Engineer: The surface this nanobody covers is a patch of helices and loops on Cmr5, a CRISPR type III-B/RAMP module-associated protein from Bacillota.

The target sequence is MKTTRVGIENGRATFAFEAVKKAKEGGVKDFKAYRSYVKKMPSLIQVNGFGQALAFCFQKGKEYDAIYSTLRDWLKEKYKDKFKDKEFVEVVISLSSAEYRAWTMEALALLNWMRKFADGMAKQGE

The starting nanobody is EVQLVESGGGLVQPGGSLRLSCAASGFSLAMLSNIGWVRRAPGKGEELVARIIIGLSLTSYADSVKGRFTISADISKNTAYLQMNSLRVEDTAVYYCAKSGRSEGDLGGLESYWGQGTLVTVSS

A model of the two together, with the target as the first chain:
């Protein structure tokens, strides 16, 4: 059933794998920090809210910026029309309550895969 | 035509200050979500120095400049600024204003516009 369309195969895990692989292969300077930060993101989102977690990532930069960009790219792939002419965090804070919940759940689901792959790739590099 | 033109560089002694300007033309900074400054020191790669989401006044700085540099924008003049205080010899570089663009999620890579750069030399 793998076809020309994303989503039939649950493209979320594949997208997460490629993002973490890119980070491990030099996309970030400190992969151990990246792994630690990916693991903290669900708590940041659940405690502070998705928009505030994104603003935090933007302000911190470095490895957090890689996470910010991965979340943006995944959600832009699913909701392309929502991103016209706006920065990711601006899009998120302008969502309806229902959209905000859906996007939050989607981000958490992607981060869960990212955490698992980051753990797997770090152990192989040790 | 979209252009970013940097100015304000020069020779300054350590501990001194400079303010860099980035004049935008062909588009409005109010329409930009994200603009920043990148520097290239002699024999070094690019370092993202500072960036701002203008509508949110949300900023991000490299650790090496945090507390010394301040990014800002004046939408009425369509200009972004980098105030550089307590300059060090290590800050010597060509400074570029850059549009740190939104992701091109389904088409690949990032889109960036860079100006021609302005040289900052910090020397006694």
């Amino acid at each position: 059933m793998k076809t020309t369309r994303v989503g039939i195969e649950n493209g979320r895990a594949t997208f997460a794998f490629e993002a973490v692989k890119k980070a491990k292969e030099g996309g970030v300077k400190d992969f151990k920090a990246y792994r630690s930060y990916v693991k903290k993101m669900p708590s940041l989102i659940q405690v502070n809210g998705f928009g505030q977690a994104l603003a935090f990532c933007f302000q911190k930069g470095k490895e957090y910026d890689a996470i910010y960009s991965t979340l943006r790219d995944w959600l832009k792939e699913k909701y392309k029309d929502k991103f016209k002419d706006k920065e990711f965090v601006e899009v998120v804070i302008s969502l309806s309550s229902a959209e905000y919940r859906a996007w939050t759940m989607e981000a958490l689901a992607l981060l869960n895969w990212m955490r698992k792959f980051a753990d797997g790739m770090a152990k192989q590099g040790e | 035509e979209v252009q970013l033109v940097e100015s304000g560089g020069g020779l300054v002694q350590p501990g001194g200050s400079l303010r860099l300007s980035c004049a935008a033309s062909g588009f409005s900074l109010a329409m930009l979500s994200n603009i920043g400054w990148v520097r290239r020191a002699p024999g070094k790669g690019e370092e993202l120095v500072a960036r701002i989401i203008i509508g949110l006044s949300l900023t991000s700085y490299a650790d090496s400049v945090k507390g010394r540099f301040t990014i800002s924008a004046d939408i009425s003049k369509n200009t972004a600024y980098l105030q550089m205080n307590s300059l060090r010899v290590e800050d010597t570089a060509v400074y570029y204003c850059a549009k740190s663009g939104r992701s091109e999620g389904d088409l690949g890579g990032l889109e960036s516009y860079w100006g021609q750069g302005t040289l900052v030399t910090v020397s006694s």

With each chain numbered sequentially, how do they meet?

Analyst: The structures and binding effects described here all come from computation, not measurement. Binder N34, R51, I53, L58 and S60 gather around target F58. Binder R51 and D63 form salt bridges with target D65 and K62, respectively, while binder S33 hydrogen-bonds to the backbone of target E87.

Engineer: What does the binder replacement I53L, in CDR2, do?

Analyst: Predicted affinity decreases, so the start remains our reference, the best design so far. Isoleucine rests against target F58, E87 and E90, whereas the mutant cannot be placed reliably. Leucine is equally large and also hydrophobic, which suggests that shape matters.

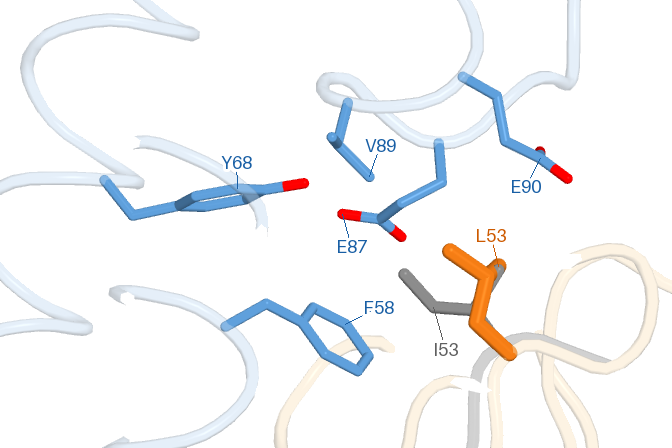
I53L is shown near target F58, E87 and E90, with the old side chain gray, the new one orange and target residues blue. Only one of the repeated predictions is pictured each time, with dashes for its possible hydrogen bonds; only those that persist from model to model count as bonds in the text.

Engineer: And S100K, in CDR3?

Analyst: This mutant is a better predicted binder and becomes the reference. Serine has no lasting contact, but lysine forms a salt bridge with target E87, and binder E104 gains one with target R72. These pairings probably outweigh placing lysine near the positive R72.

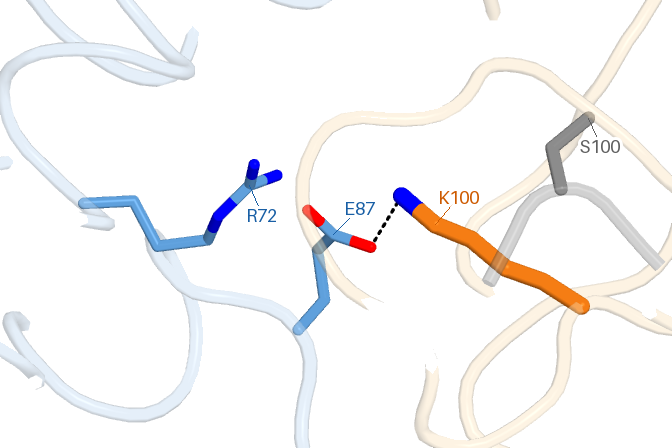
S100K is shown with target R72 and E87.

Engineer: How about G55E in CDR2 with L107K in CDR3?

Analyst: Predicted affinity is much lower. Glycine only grazes target E90, and glutamate puts a like charge beside it. Position 107 makes no steady contact either way, and binder E104 loses its bridge to target R72. Repulsion is plausible, but neither replacement is tested alone.

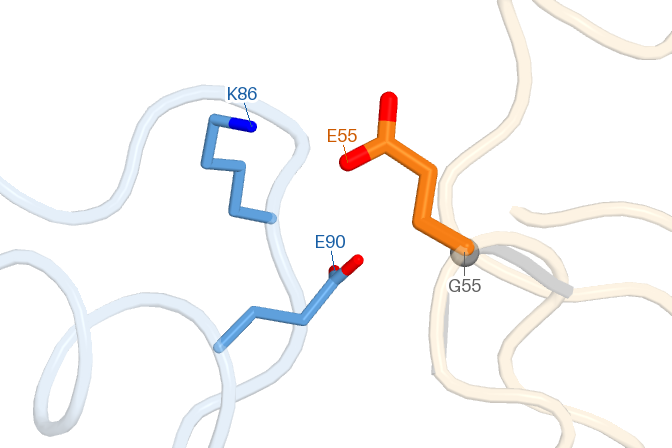
G55E is shown with target K86 and E90.

Engineer: What happens with N34L, in CDR1?

Analyst: It is a poorer predicted binder. In the reference, asparagine hydrogen-bonds to target E87; leucine instead lies against F58 and E87. Binder L32 and I53 gain contacts, but S33 loses its hold on target K86, E87 and E90. That disturbance may cost more than the new packing returns.

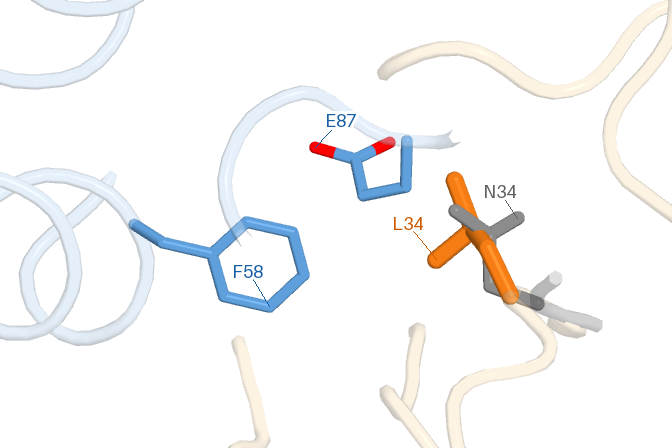
N34L is shown beside target F58 and E87.

Engineer: What about I53M?

Analyst: Predicted affinity decreases sharply. Methionine touches target F58, E87 and E90, as isoleucine does, and adds V89, so the contacts alone do not explain the drop. A flexible chain may fit less well than a compact, branched one.

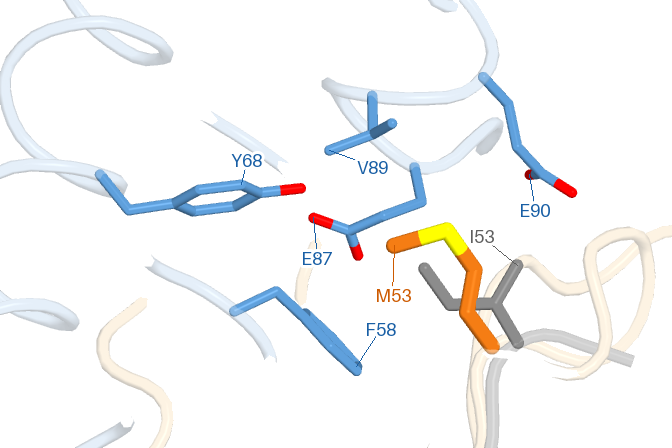
I53M is shown among target F58, Y68, E87, V89 and E90.

Engineer: How does S33Q, in CDR1, fare?

Analyst: The mutant is a far poorer predicted binder. Serine sits against target K86 and hydrogen-bonds to E90 and the E87 backbone. With glutamine, no dependable binding arrangement emerges, perhaps because it is too long for those bonds.

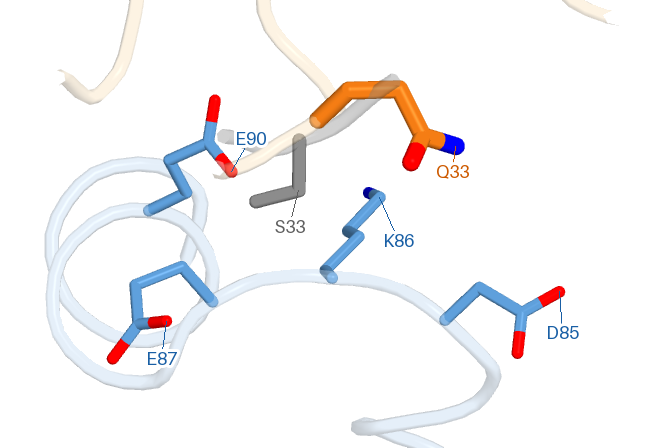
S33Q is shown with target D85, K86, E87 and E90.

Engineer: And S33R?

Analyst: Predicted affinity is lower than the reference's. Arginine contacts target D85 and K86, bonds to the D85 backbone and forms a salt bridge with E90. However, serine's bond to the E87 backbone disappears, as does the bridge from binder E104 to target R72. A complementary charge apparently cannot make up for that.

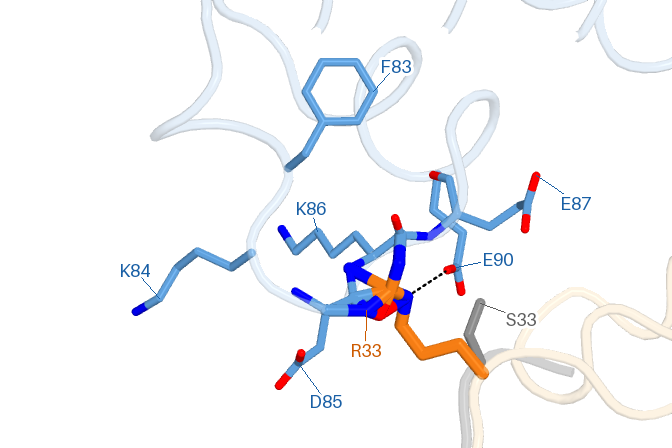
S33R is shown along target F83 to E87, with E90.

Engineer: What does R51V do in CDR2?

Analyst: Predicted affinity decreases greatly. Arginine leans on target F58, hydrogen-bonds to its backbone and pairs with D65. Valine has neither the reach nor the charge, which may be why the mutant's placement is uncertain.

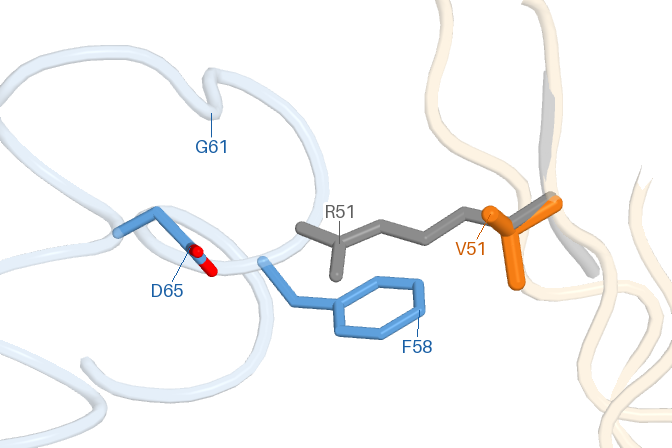
R51V is overlaid on the reference pose, with target F58, G61 and D65.

Engineer: Suppose S33Y and G55N come together?

Analyst: That makes a much poorer predicted binder, with no trustworthy model of the complex. Tyrosine could crowd the site where serine bonds to target E87 and E90, and asparagine adds bulk where glycine skims E90. Their effects cannot be separated.

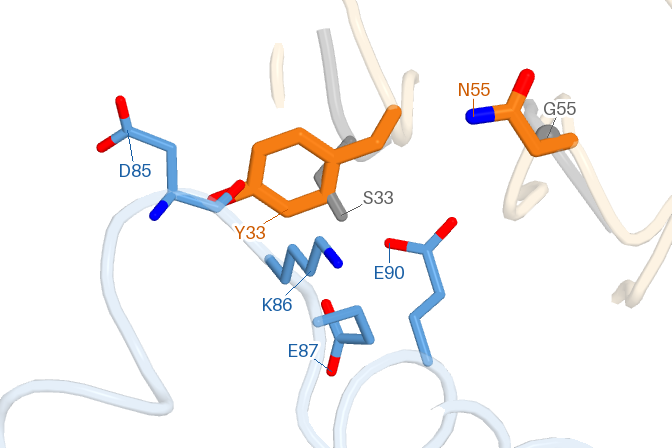
S33Y and G55N are shown with target D85, K86, E87 and E90.

Engineer: What about S33T with I53V?

Analyst: Predicted affinity is far lower, and the binding geometry is unresolved. Threonine adds a methyl group beside the hydrogen-bonding hydroxyl, while valine shortens a side chain that meets target F58. Both original residues touch target E87 and E90, so two modest changes may compound.

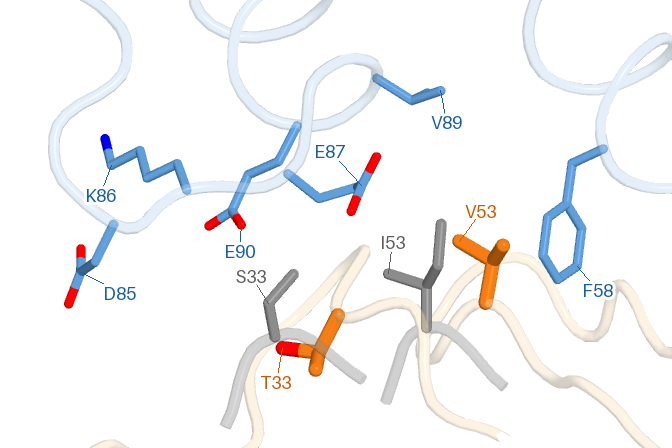
S33T and I53V are shown near target F58, K86, E87 and E90.

Engineer: And I53N with G105Y, in CDR3?

Analyst: Predicted affinity decreases steeply. Asparagine puts a polar group where isoleucine covers target F58, and tyrosine replaces a glycine that just brushes target R72. Either could be responsible, and the mutant's contacts cannot be assigned with confidence.

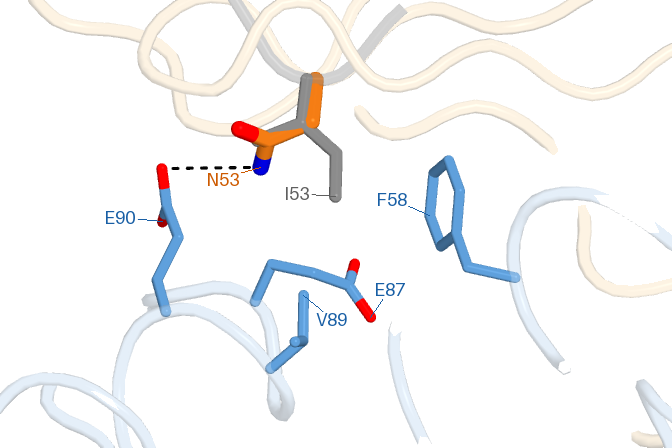
I53N is shown with target F58, E87, V89 and E90.

Engineer: What comes of M31D and L32V, in CDR1?

Analyst: Predicted affinity increases, and both join S100K in the reference. Neither position holds a steady target contact before or after. Elsewhere, binder K66 gains a hydrogen bond to the backbone of target K60. The effect may be indirect, and neither replacement can be credited alone.

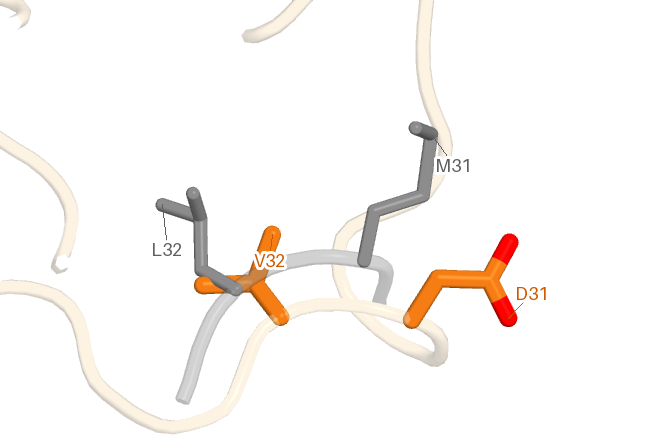
M31D and L32V are shown, with no target residue near enough to draw.

Engineer: How does K100G compare with that reference?

Analyst: It is a poorer predicted binder. Lysine here lies along target K86 and E87, while glycine makes no lasting contact. Binder S33 also loses touch with K86, and binder R102 and E104 lose their bridges to target D85 and R72. Lysine may therefore help position CDR3.

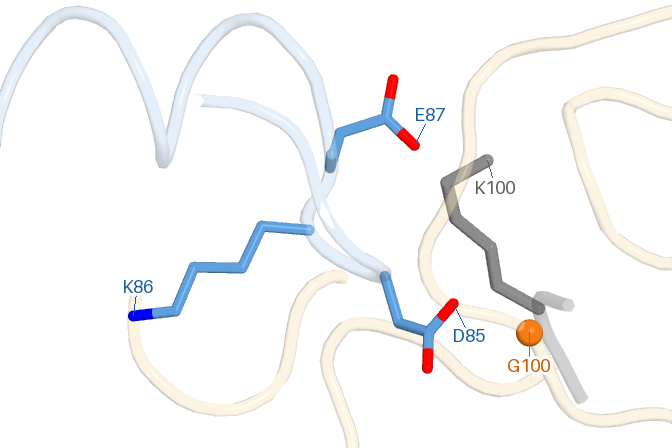
K100G is shown with target D85, K86 and E87.

Engineer: What does S33T do by itself?

Analyst: Predicted affinity is lower. Threonine touches target E90 but lacks serine's hydrogen bonds and its contact with K86. Binder R51 and S60 gain bonds to the target backbone, while binder K66 loses its own. Even an extra methyl seems to keep the hydroxyl from sitting well.

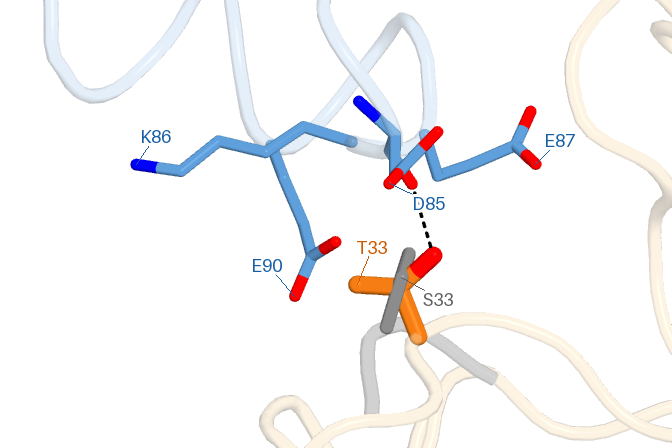
S33T is shown beside target D85, K86, E87 and E90.

Engineer: And R51Y?

Analyst: This is a far poorer predicted binder, without a reliable docked position. Arginine both contacts target F58 and pairs with D65. Tyrosine is large but, like valine, uncharged, which suggests that bulk cannot substitute for the salt bridge.

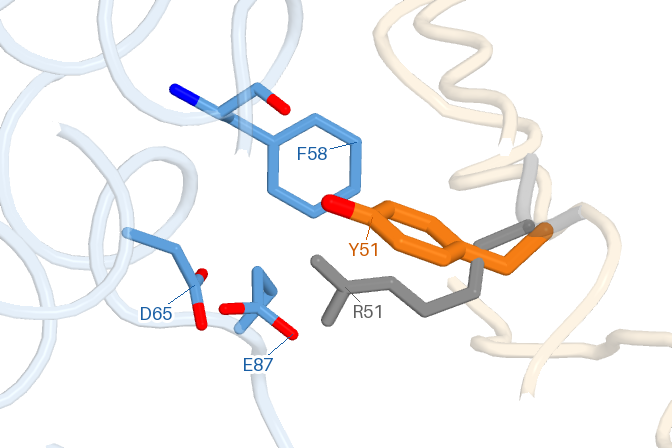
R51Y is overlaid on the reference pose, with target F58, D65 and E87.

Engineer: What about N34M?

Analyst: Predicted affinity is higher, and the replacement is kept. Methionine trades asparagine's hydrogen bond to target E87 for packing against F58 and E87. Leucine reaches the same residues in an earlier reference, but methionine leaves the bonds of binder S33 intact, possibly because its unbranched chain adapts more easily.

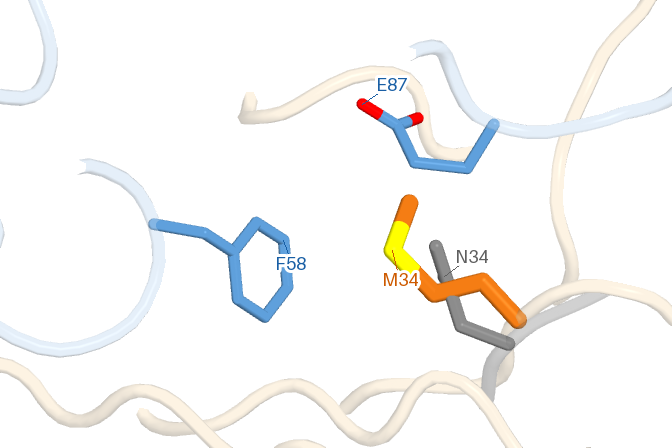
N34M is shown beside target F58 and E87.

Engineer: Which design is best overall?

Analyst: The one carrying M31D, L32V, N34M and S100K. It is a far better predicted binder than the start, with a confidently modelled interface.

Its sequence is EVQLVESGGGLVQPGGSLRLSCAASGFSLADVSMIGWVRRAPGKGEELVARIIIGLSLTSYADSVKGRFTISADISKNTAYLQMNSLRVEDTAVYYCAKKGRSEGDLGGLESYWGQGTLVTVSS

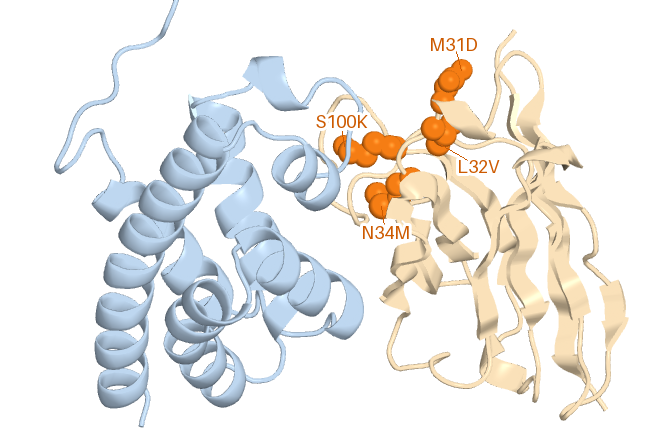
The whole final complex is shown with the target pale blue, the binder pale orange and side chains that differ from the start as orange spheres.

Engineer: So what does this target want from a binder?

Analyst: The predictions favor well-fitted hydrophobic side chains around target F58, specifically isoleucine at binder position 53 and methionine at 34. They also favor serine at 33, small enough to bond to target E90 and the E87 backbone, arginine at 51 to pair with target D65, and lysine at 100 beside target E87. Binder L56, L58, S60, D63, R102 and E104 complete the modelled interface, though none is varied. D31 and V32 are supported only as a pair.

The predictions disfavor enlarging S33, removing the charge of R51 or K100, reshaping I53 or putting leucine at 34. Less certainly, they favor keeping glycine at 55 and avoiding negative charge there, next to target E90. Added contacts appear to help only when the existing close fit survives.